# Fitting a minibinder to a Strongyloidea PDZ protein

The surface to be covered belongs to a PDZ domain-containing protein from Strongyloidea. It consists mostly of β-strands and loops, with nonpolar side chains set among charged ones. All structures and binding effects described here come from computation, and none has been measured.

Target sequence: MIEPPQLVKGKADVKLRSPVVGVEVKESKVTNIQAYSQLIGYLFVGDIIVAINGVKVSNTVEFAKAVNSKIPGIVAIEYLRDEMCTCDMKHLPPRRQGYELFEITLIWRSGGTPIGLLIHRDFSGRVVVAMVESGCTASKVVRAGDTLLKVNGIEVKDRDVARKAIFVVVI

Starting binder: QIKVDEDGEAMLRLVVETDLENSFVDVEDSDEEDYFKIEPPDVSPEEIEARRRRLIREAKEASRRRQ

Predicted complex (target, then binder):
Amino acid sequence: MIEPPQLVKGKADVKLRSPVVGVEVKESKVTNIQAYSQLIGYLFVGDIIVAINGVKVSNTVEFAKAVNSKIPGIVAIEYLRDEMCTCDMKHLPPRRQGYELFEITLIWRSGGTPIGLLIHRDFSGRVVVAMVESGCTASKVVRAGDTLLKVNGIEVKDRDVARKAIFVVVI
Amino acid sequence: QIKVDEDGEAMLRLVVETDLENSFVDVEDSDEEDYFKIEPPDVSPEEIEARRRRLIREAKEASRRRQ
């Protein structure tokens, strides 16, 4: 039986110049963040929002109202986050219109959740994320439909390459 | 060799490309070997296998619904 994650309080001060879009919240938990959101890298799926500028929020509408109340400006976001699984996202220059490119770092520790990543080859031959398990480490930063281009510096040319590169990390 | 630091940490660095229109994945080849997991010490092999089967089933159903 897997223990619930140990949540630790954190705070982000985010400078915003335009209204925030692309964040979904349910029962104060971040359930989705679109790749174009200004909050990519500041909040992650699974974060529990404690307060935004001191105001409690429980759903997407309340979240949007609170975070957009002082634009342009700095929004202080207080949250609870899993300390056993850490992640980081870094924007890279996009390769093509309509897409964003990210370098993602996942670090997880003994006692943390499994990575929870399912990959496959789509009809066009790309290696893609087919599914991420809810509540697992990958679900914080990786979305179904993402194309997997590299693993630990190794170009992913096919599913076998990705599988082997990931197994090097875990074995 | 897999490298885990002295605190039992594992690191994956991924480069991913995300479609800004949130495209869905059409599953062409889905088998249980595609599930990647660092196994916690408390999780039995049977539970791991059950999770893999569940994820694959959910991916196939999600793909079917989007058609």

This 67-residue minibinder is the current lead at the outset, although it cannot be placed on the target with confidence. Each candidate adds mutations to the current lead and is compared with it.

## The second strand and its flanking loops

E28H+I38L leaves predicted affinity about the same. Binder His28 grazes target His120, while Leu38, on the binder's second strand, rests against target Ile115 and Val170. These contacts bring no evident benefit, and neither mutation is kept.

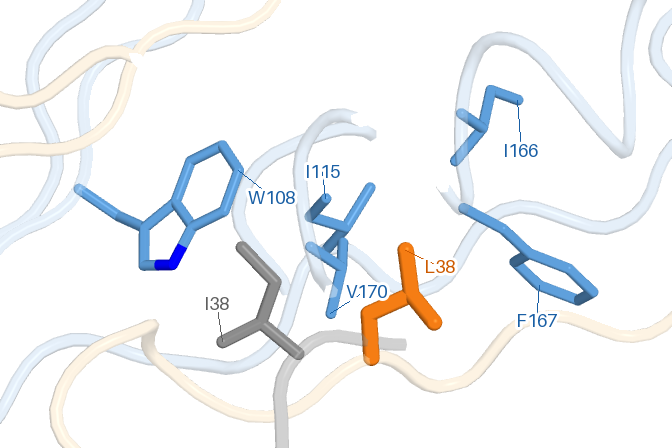
I38L near target Ile115, Ile166 and Val170, with the old side chain gray, the new one orange and target residues blue. Dashes in these pictures mark polar contacts in a single prediction; some don't hold up in repeat predictions, and the text doesn't count them.

With D34L+F36V, predicted affinity is again steady. Removing a loop charge and shrinking a side chain on the second strand still yields no reliable placement, so there are no contacts to interpret.

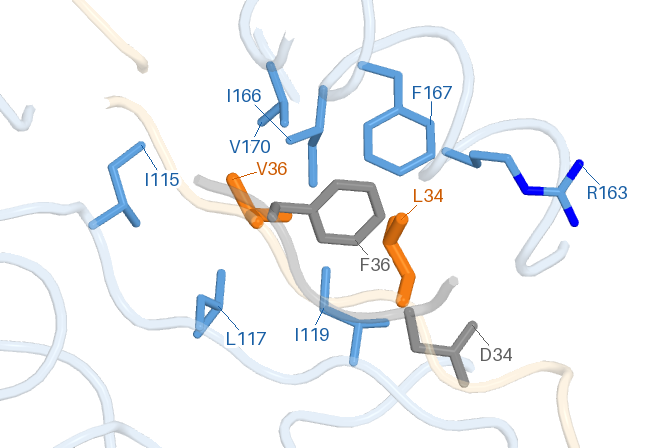
D34L+F36V with target Leu117, Ile119 and Arg163.

F36I+V43L also makes little predicted difference. Binder Ile36 forms a backbone hydrogen bond with target Ile119 and lies against Arg159 and Arg163, while binder Leu43 finds no lasting partner in its loop. The starting design remains the current lead.

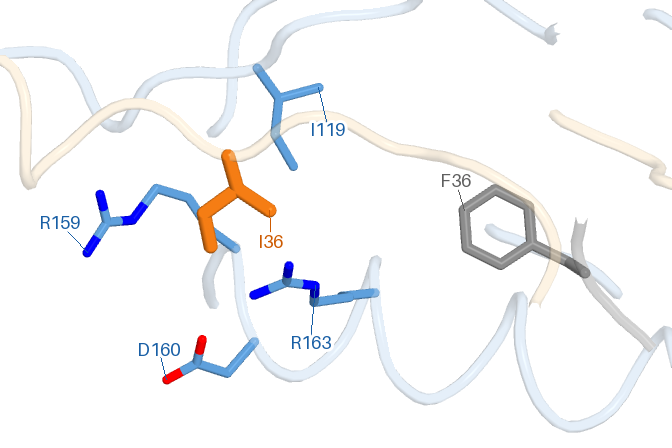
F36I near target Ile119, Arg159 and Arg163, with the old binder overlaid on the new pose.

Predicted affinity rises sharply with Y35F+P40L, and the binder now has a defined placement. Its Phe35 packs against target Leu118, His120 and Ala130, and its Leu40, in the following loop, meets target Trp108, Ile115 and Val170.

Losing the tyrosine hydroxyl may make the ring easier to bury, while leucine offers more reach and backbone freedom than proline. Either change could be responsible. This candidate becomes the current lead.

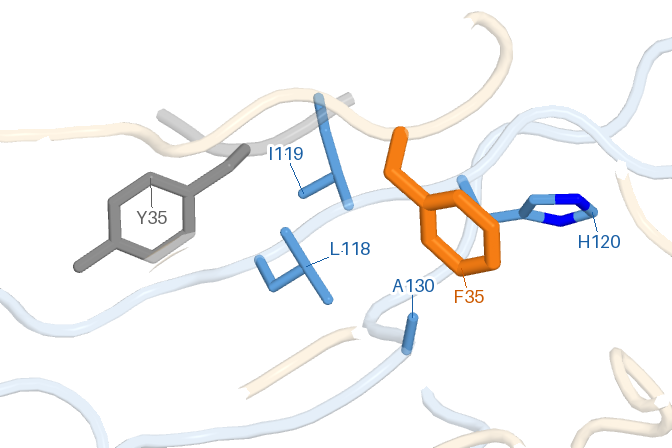
Y35F beside target Leu118, His120 and Ala130, with the old binder overlaid on the new pose.

## Side chains along both strands

M11W+F35H makes predicted affinity fall steeply, and the binder loses its defined placement. Met11, on its first strand, had lain across target Thr105 and Ile107, where a rigid tryptophan may fit poorly. Binder His35 puts a polar ring where phenylalanine covered target Leu118 and Ala130. A preference for a nonpolar ring would also fit the earlier result with tyrosine, though neither comparison isolates this position.

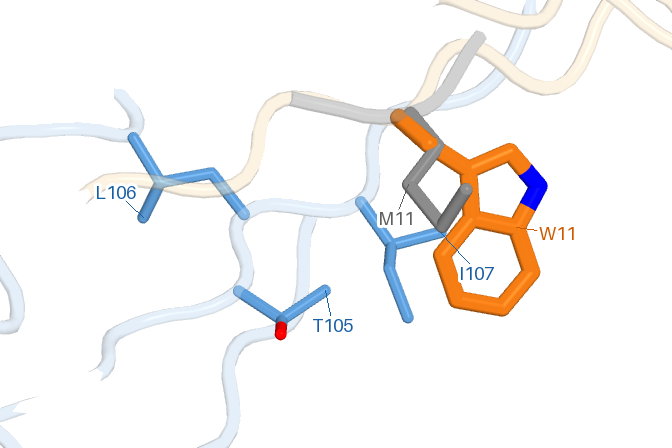
M11W near target Thr105, Leu106 and Ile107.

D19Y+E39Y likewise brings a large fall in predicted affinity, with no dependable pose. In the current lead, binder Asp19 touches target Tyr99. Binder Glu39 lies against the target loop at Pro114 and Ile115, hydrogen-bonding to the backbone of Ile115 and Gly116. Tyrosine may be unable to reproduce that carboxylate's geometry, but the loss could come from either site.

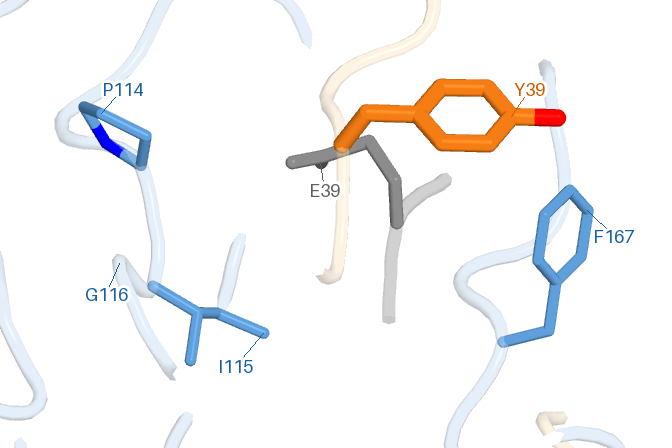
E39Y beside target Pro114, Ile115 and Gly116.

For E17W+K37H, predicted affinity falls. Binder Trp17 keeps a backbone bond to target Thr147 and adds packing around Leu149, but gives up glutamate's salt bridges to target Arg95 and Arg96. Binder Lys37 had packed on target Gly116 and paired with Glu133, whereas histidine only skims the stretch from Gly116 to Leu118. The added packing apparently fails to offset these losses, and the current lead stands.

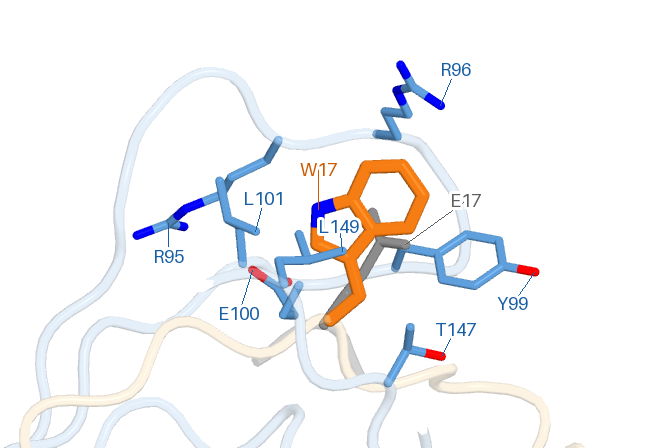
E17W among target Arg95, Arg96, Tyr99, Leu101 and Leu149.

L14F+K37L raises predicted affinity. Binder Phe14 retains leucine's backbone bond to target Ile104 and its packing on Leu148 and Val151, and now also reaches the side chains of Ile104, Leu106 and Val142. Binder Leu37 surrenders the salt bridge to target Glu133 but settles along Gly116, Leu117 and Leu118.

Both mutations extend nonpolar contact, a plausible source of the gain. They are carried forward in the new current lead.

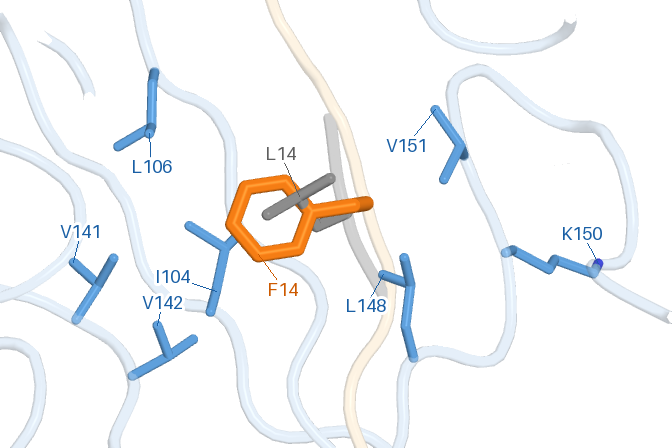
L14F among target Ile104, Leu106, Val142, Leu148 and Val151.

## Around target Asp146

Predicted affinity falls with T18R+R54E. On the binder's first strand, Thr18 had hydrogen-bonded to target Asp146. Arginine turns this into a salt bridge and also bonds to the backbone of target Val141. Meanwhile, reversing the charge at binder position 54, in the helix, removes a salt bridge to target Glu133. That loss offers one explanation, but the arginine could also be at fault.

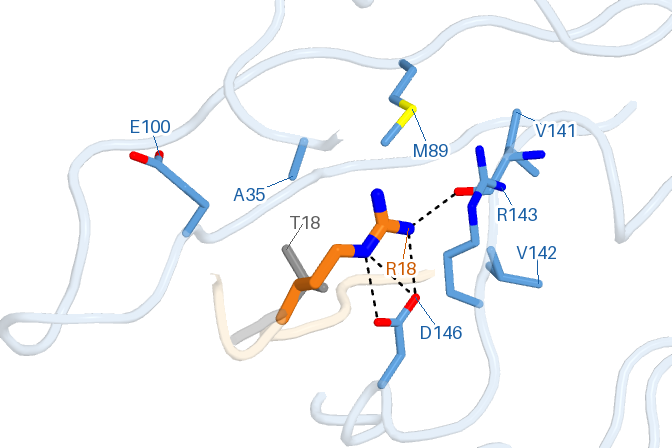
T18R near target Val141, Arg143 and Asp146.

Q1L+T18R lowers predicted affinity too, this time with binder Arg54 intact. The binder's first residue scarcely meets the target as either glutamine or leucine. Binder Arg18 again pairs with target Asp146, but sits near the like charge of Arg143, and binder Leu20 loses its packing on target Ala35 and Tyr36.

T18R is common to both setbacks, suggesting that a long, positive side chain disturbs this site despite its new salt bridge. Thr18 stays.

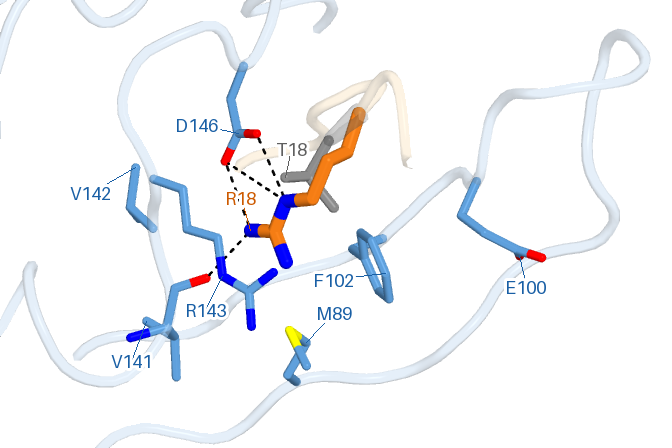
T18R with target Phe102, Arg143 and Asp146.

## The N-terminus and the strand faces

I2V+F14L leaves predicted affinity roughly level. Binder Ile2 had packed on target Ile166 and Val168, while valine makes only glancing contacts elsewhere. Restoring binder Leu14 gives up the extra packing on target Ile104, Leu106 and Val142. The larger ring therefore seems dispensable, which hints that K37L mattered more in the earlier pair. The current lead keeps Phe14.

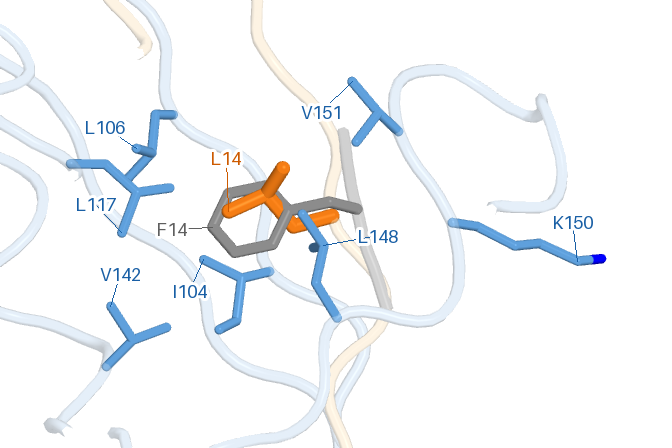
F14L among target Ile104, Leu106, Leu148 and Val151.

No appreciable change in predicted affinity follows I2V+F36E. Binder Val2 holds target Val168 but lets go of Ile166. Binder Glu36 preserves phenylalanine's backbone bond and packing with target Ile119, and adds a salt bridge to Arg163. A site bordered by arginines can evidently accommodate an acid, but the pair is not adopted.

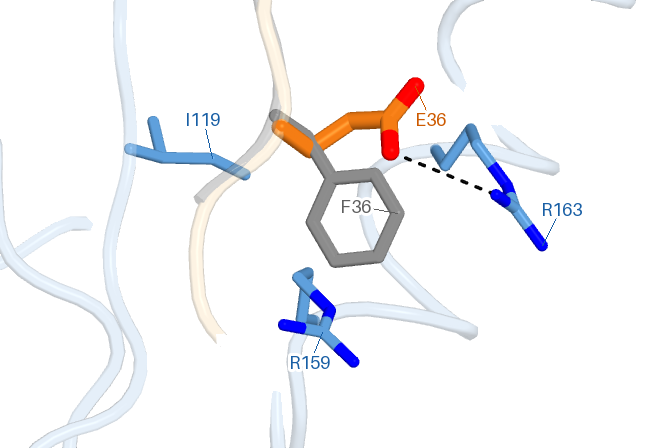
F36E beside target Ile119, Arg159 and Arg163.

A10L+V15F is also neutral for predicted affinity. Both binder positions keep their backbone bonds, 10 to target Trp108 and 15 to target Leu149 and Lys150. Leu10 adds packing on Trp108 as binder Leu12 loses it, and Phe15 gives up valine's side-chain contacts with target Leu101 and Leu149. The extra bulk seems merely to redistribute contacts.

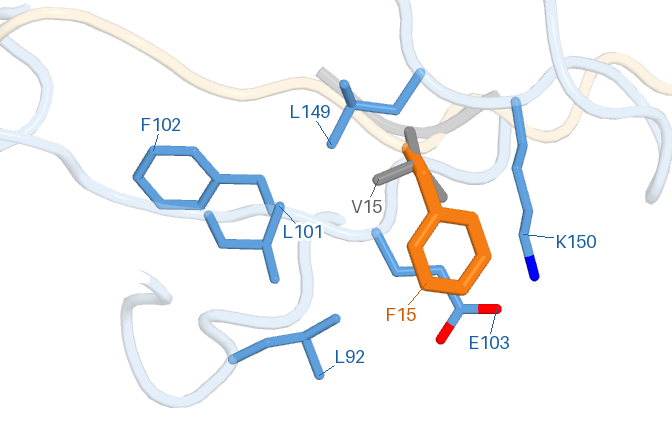
V15F near target Leu92, Leu101, Glu103 and Lys150.

With E9Y+L37F, predicted affinity falls. Binder Tyr9, in the loop before the first strand, trades a salt bridge with target Arg109 for a hydrogen bond and packing on Met84, Ile107 and Arg109. Binder Phe37 covers the same target residues as leucine, Gly116 to Leu118. The lost charge pair or a poorer fit of the ring could be the cost, and the contacts do not settle which.

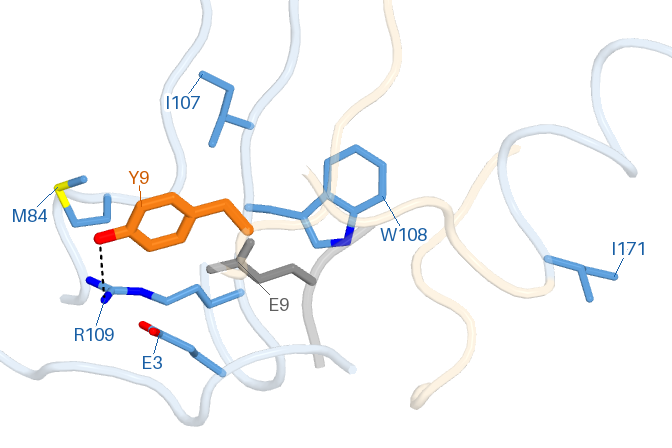
E9Y near target Met84, Ile107 and Arg109.

Predicted affinity holds steady for E17L+L40I. Binder Leu17 loses the salt bridges to target Arg95 and Arg96, yet keeps its backbone bond to Thr147 and its packing on Tyr99, Leu101 and Leu149. Binder Ile40, like leucine, meets target Trp108 and Ile115.

Those salt bridges thus look optional, so the earlier fall with E17W+K37H may owe more to tryptophan's bulk or to the histidine. The current lead is unchanged.

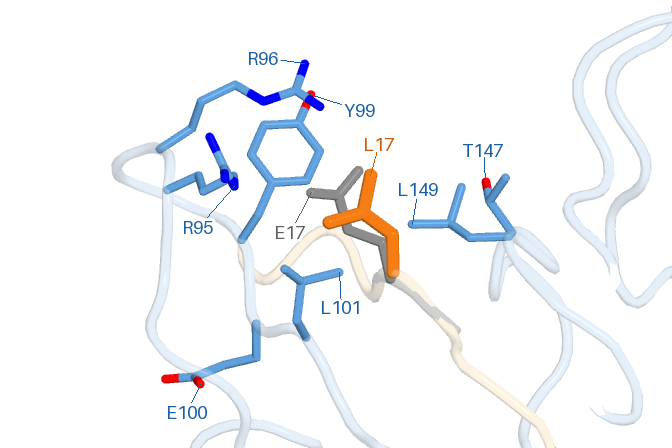
E17L among target Arg95, Arg96, Tyr99, Leu101 and Leu149.

L12Q+R13H lowers predicted affinity. Binder Gln12 gains hydrogen bonds to target Asn152 and the Ile166 backbone, but loses leucine's packing on Trp108. Binder His13 keeps its bonds to target Thr105 and Asn152 while losing arginine's contact with Glu103. Polar groups are costly to strip of water, so the new bonds may not repay the lost packing.

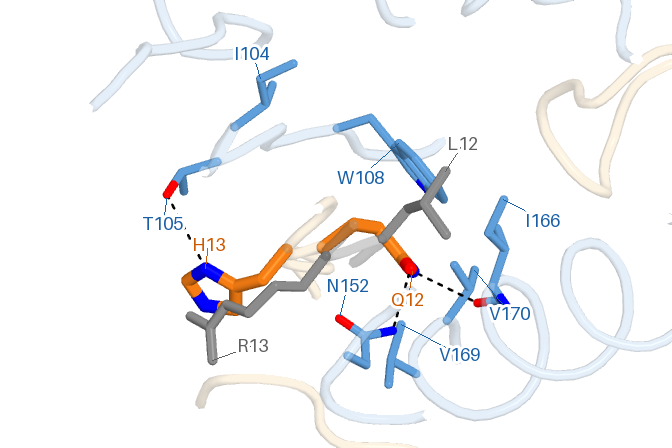
L12Q+R13H near target Thr105, Trp108, Asn152 and Ile166.

## The assembled interface

The best design overall carries L14F+Y35F+K37L+P40L. Its predicted affinity is far above that of the start, and its interface is modelled with confidence.

Final binder: QIKVDEDGEAMLRFVVETDLENSFVDVEDSDEEDFFLIELPDVSPEEIEARRRRLIREAKEASRRRQ

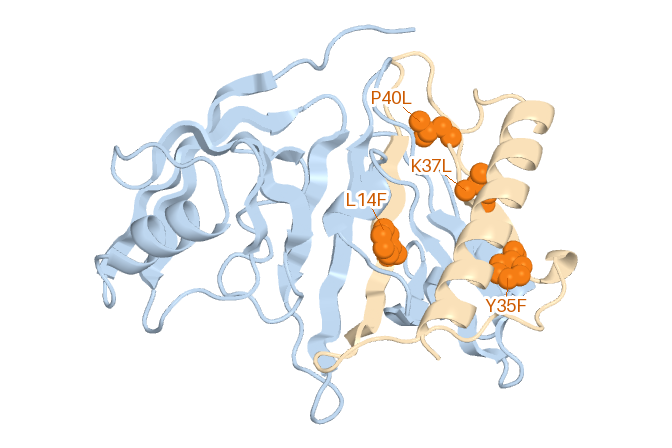
The whole complex, with the target pale blue, the binder pale orange and side chains that differ from the start as orange spheres.

## What this target wants from a binder

The predictions favor two binder strands joined to the target by backbone hydrogen bonds. The first runs along the even-numbered target residues from Glu100 to Trp108 and also bonds to Thr147, Leu149, Lys150 and Asn152. The second pairs with target Leu117, Ile119 and Arg121. The binder's helix adds Leu55 against target Leu118 and Met131, with Arg51 and Arg54 paired to target Glu133.

Nonpolar side chains appear to carry the interface. In the binder, the predictions favor phenylalanine at 35, leucine at 37, leucine or isoleucine at 40, and leucine or phenylalanine at 14. They also support keeping Met11 and Leu12, along with Glu9, Arg13, Thr18, Asp19 and Glu39. Binder position 17 tolerates glutamate or leucine, and 36 accepts phenylalanine or glutamate.

The predictions argue against arginine at binder position 18, histidine at 35, aromatic rings at 37, tryptophan at 11 or 17, and tyrosine at 9, 19 or 39. Each was tried alongside another mutation, so these cautions are provisional. Across the interface, well-fitted nonpolar packing on the paired strands is expected to help more than an extra salt bridge or sheer bulk.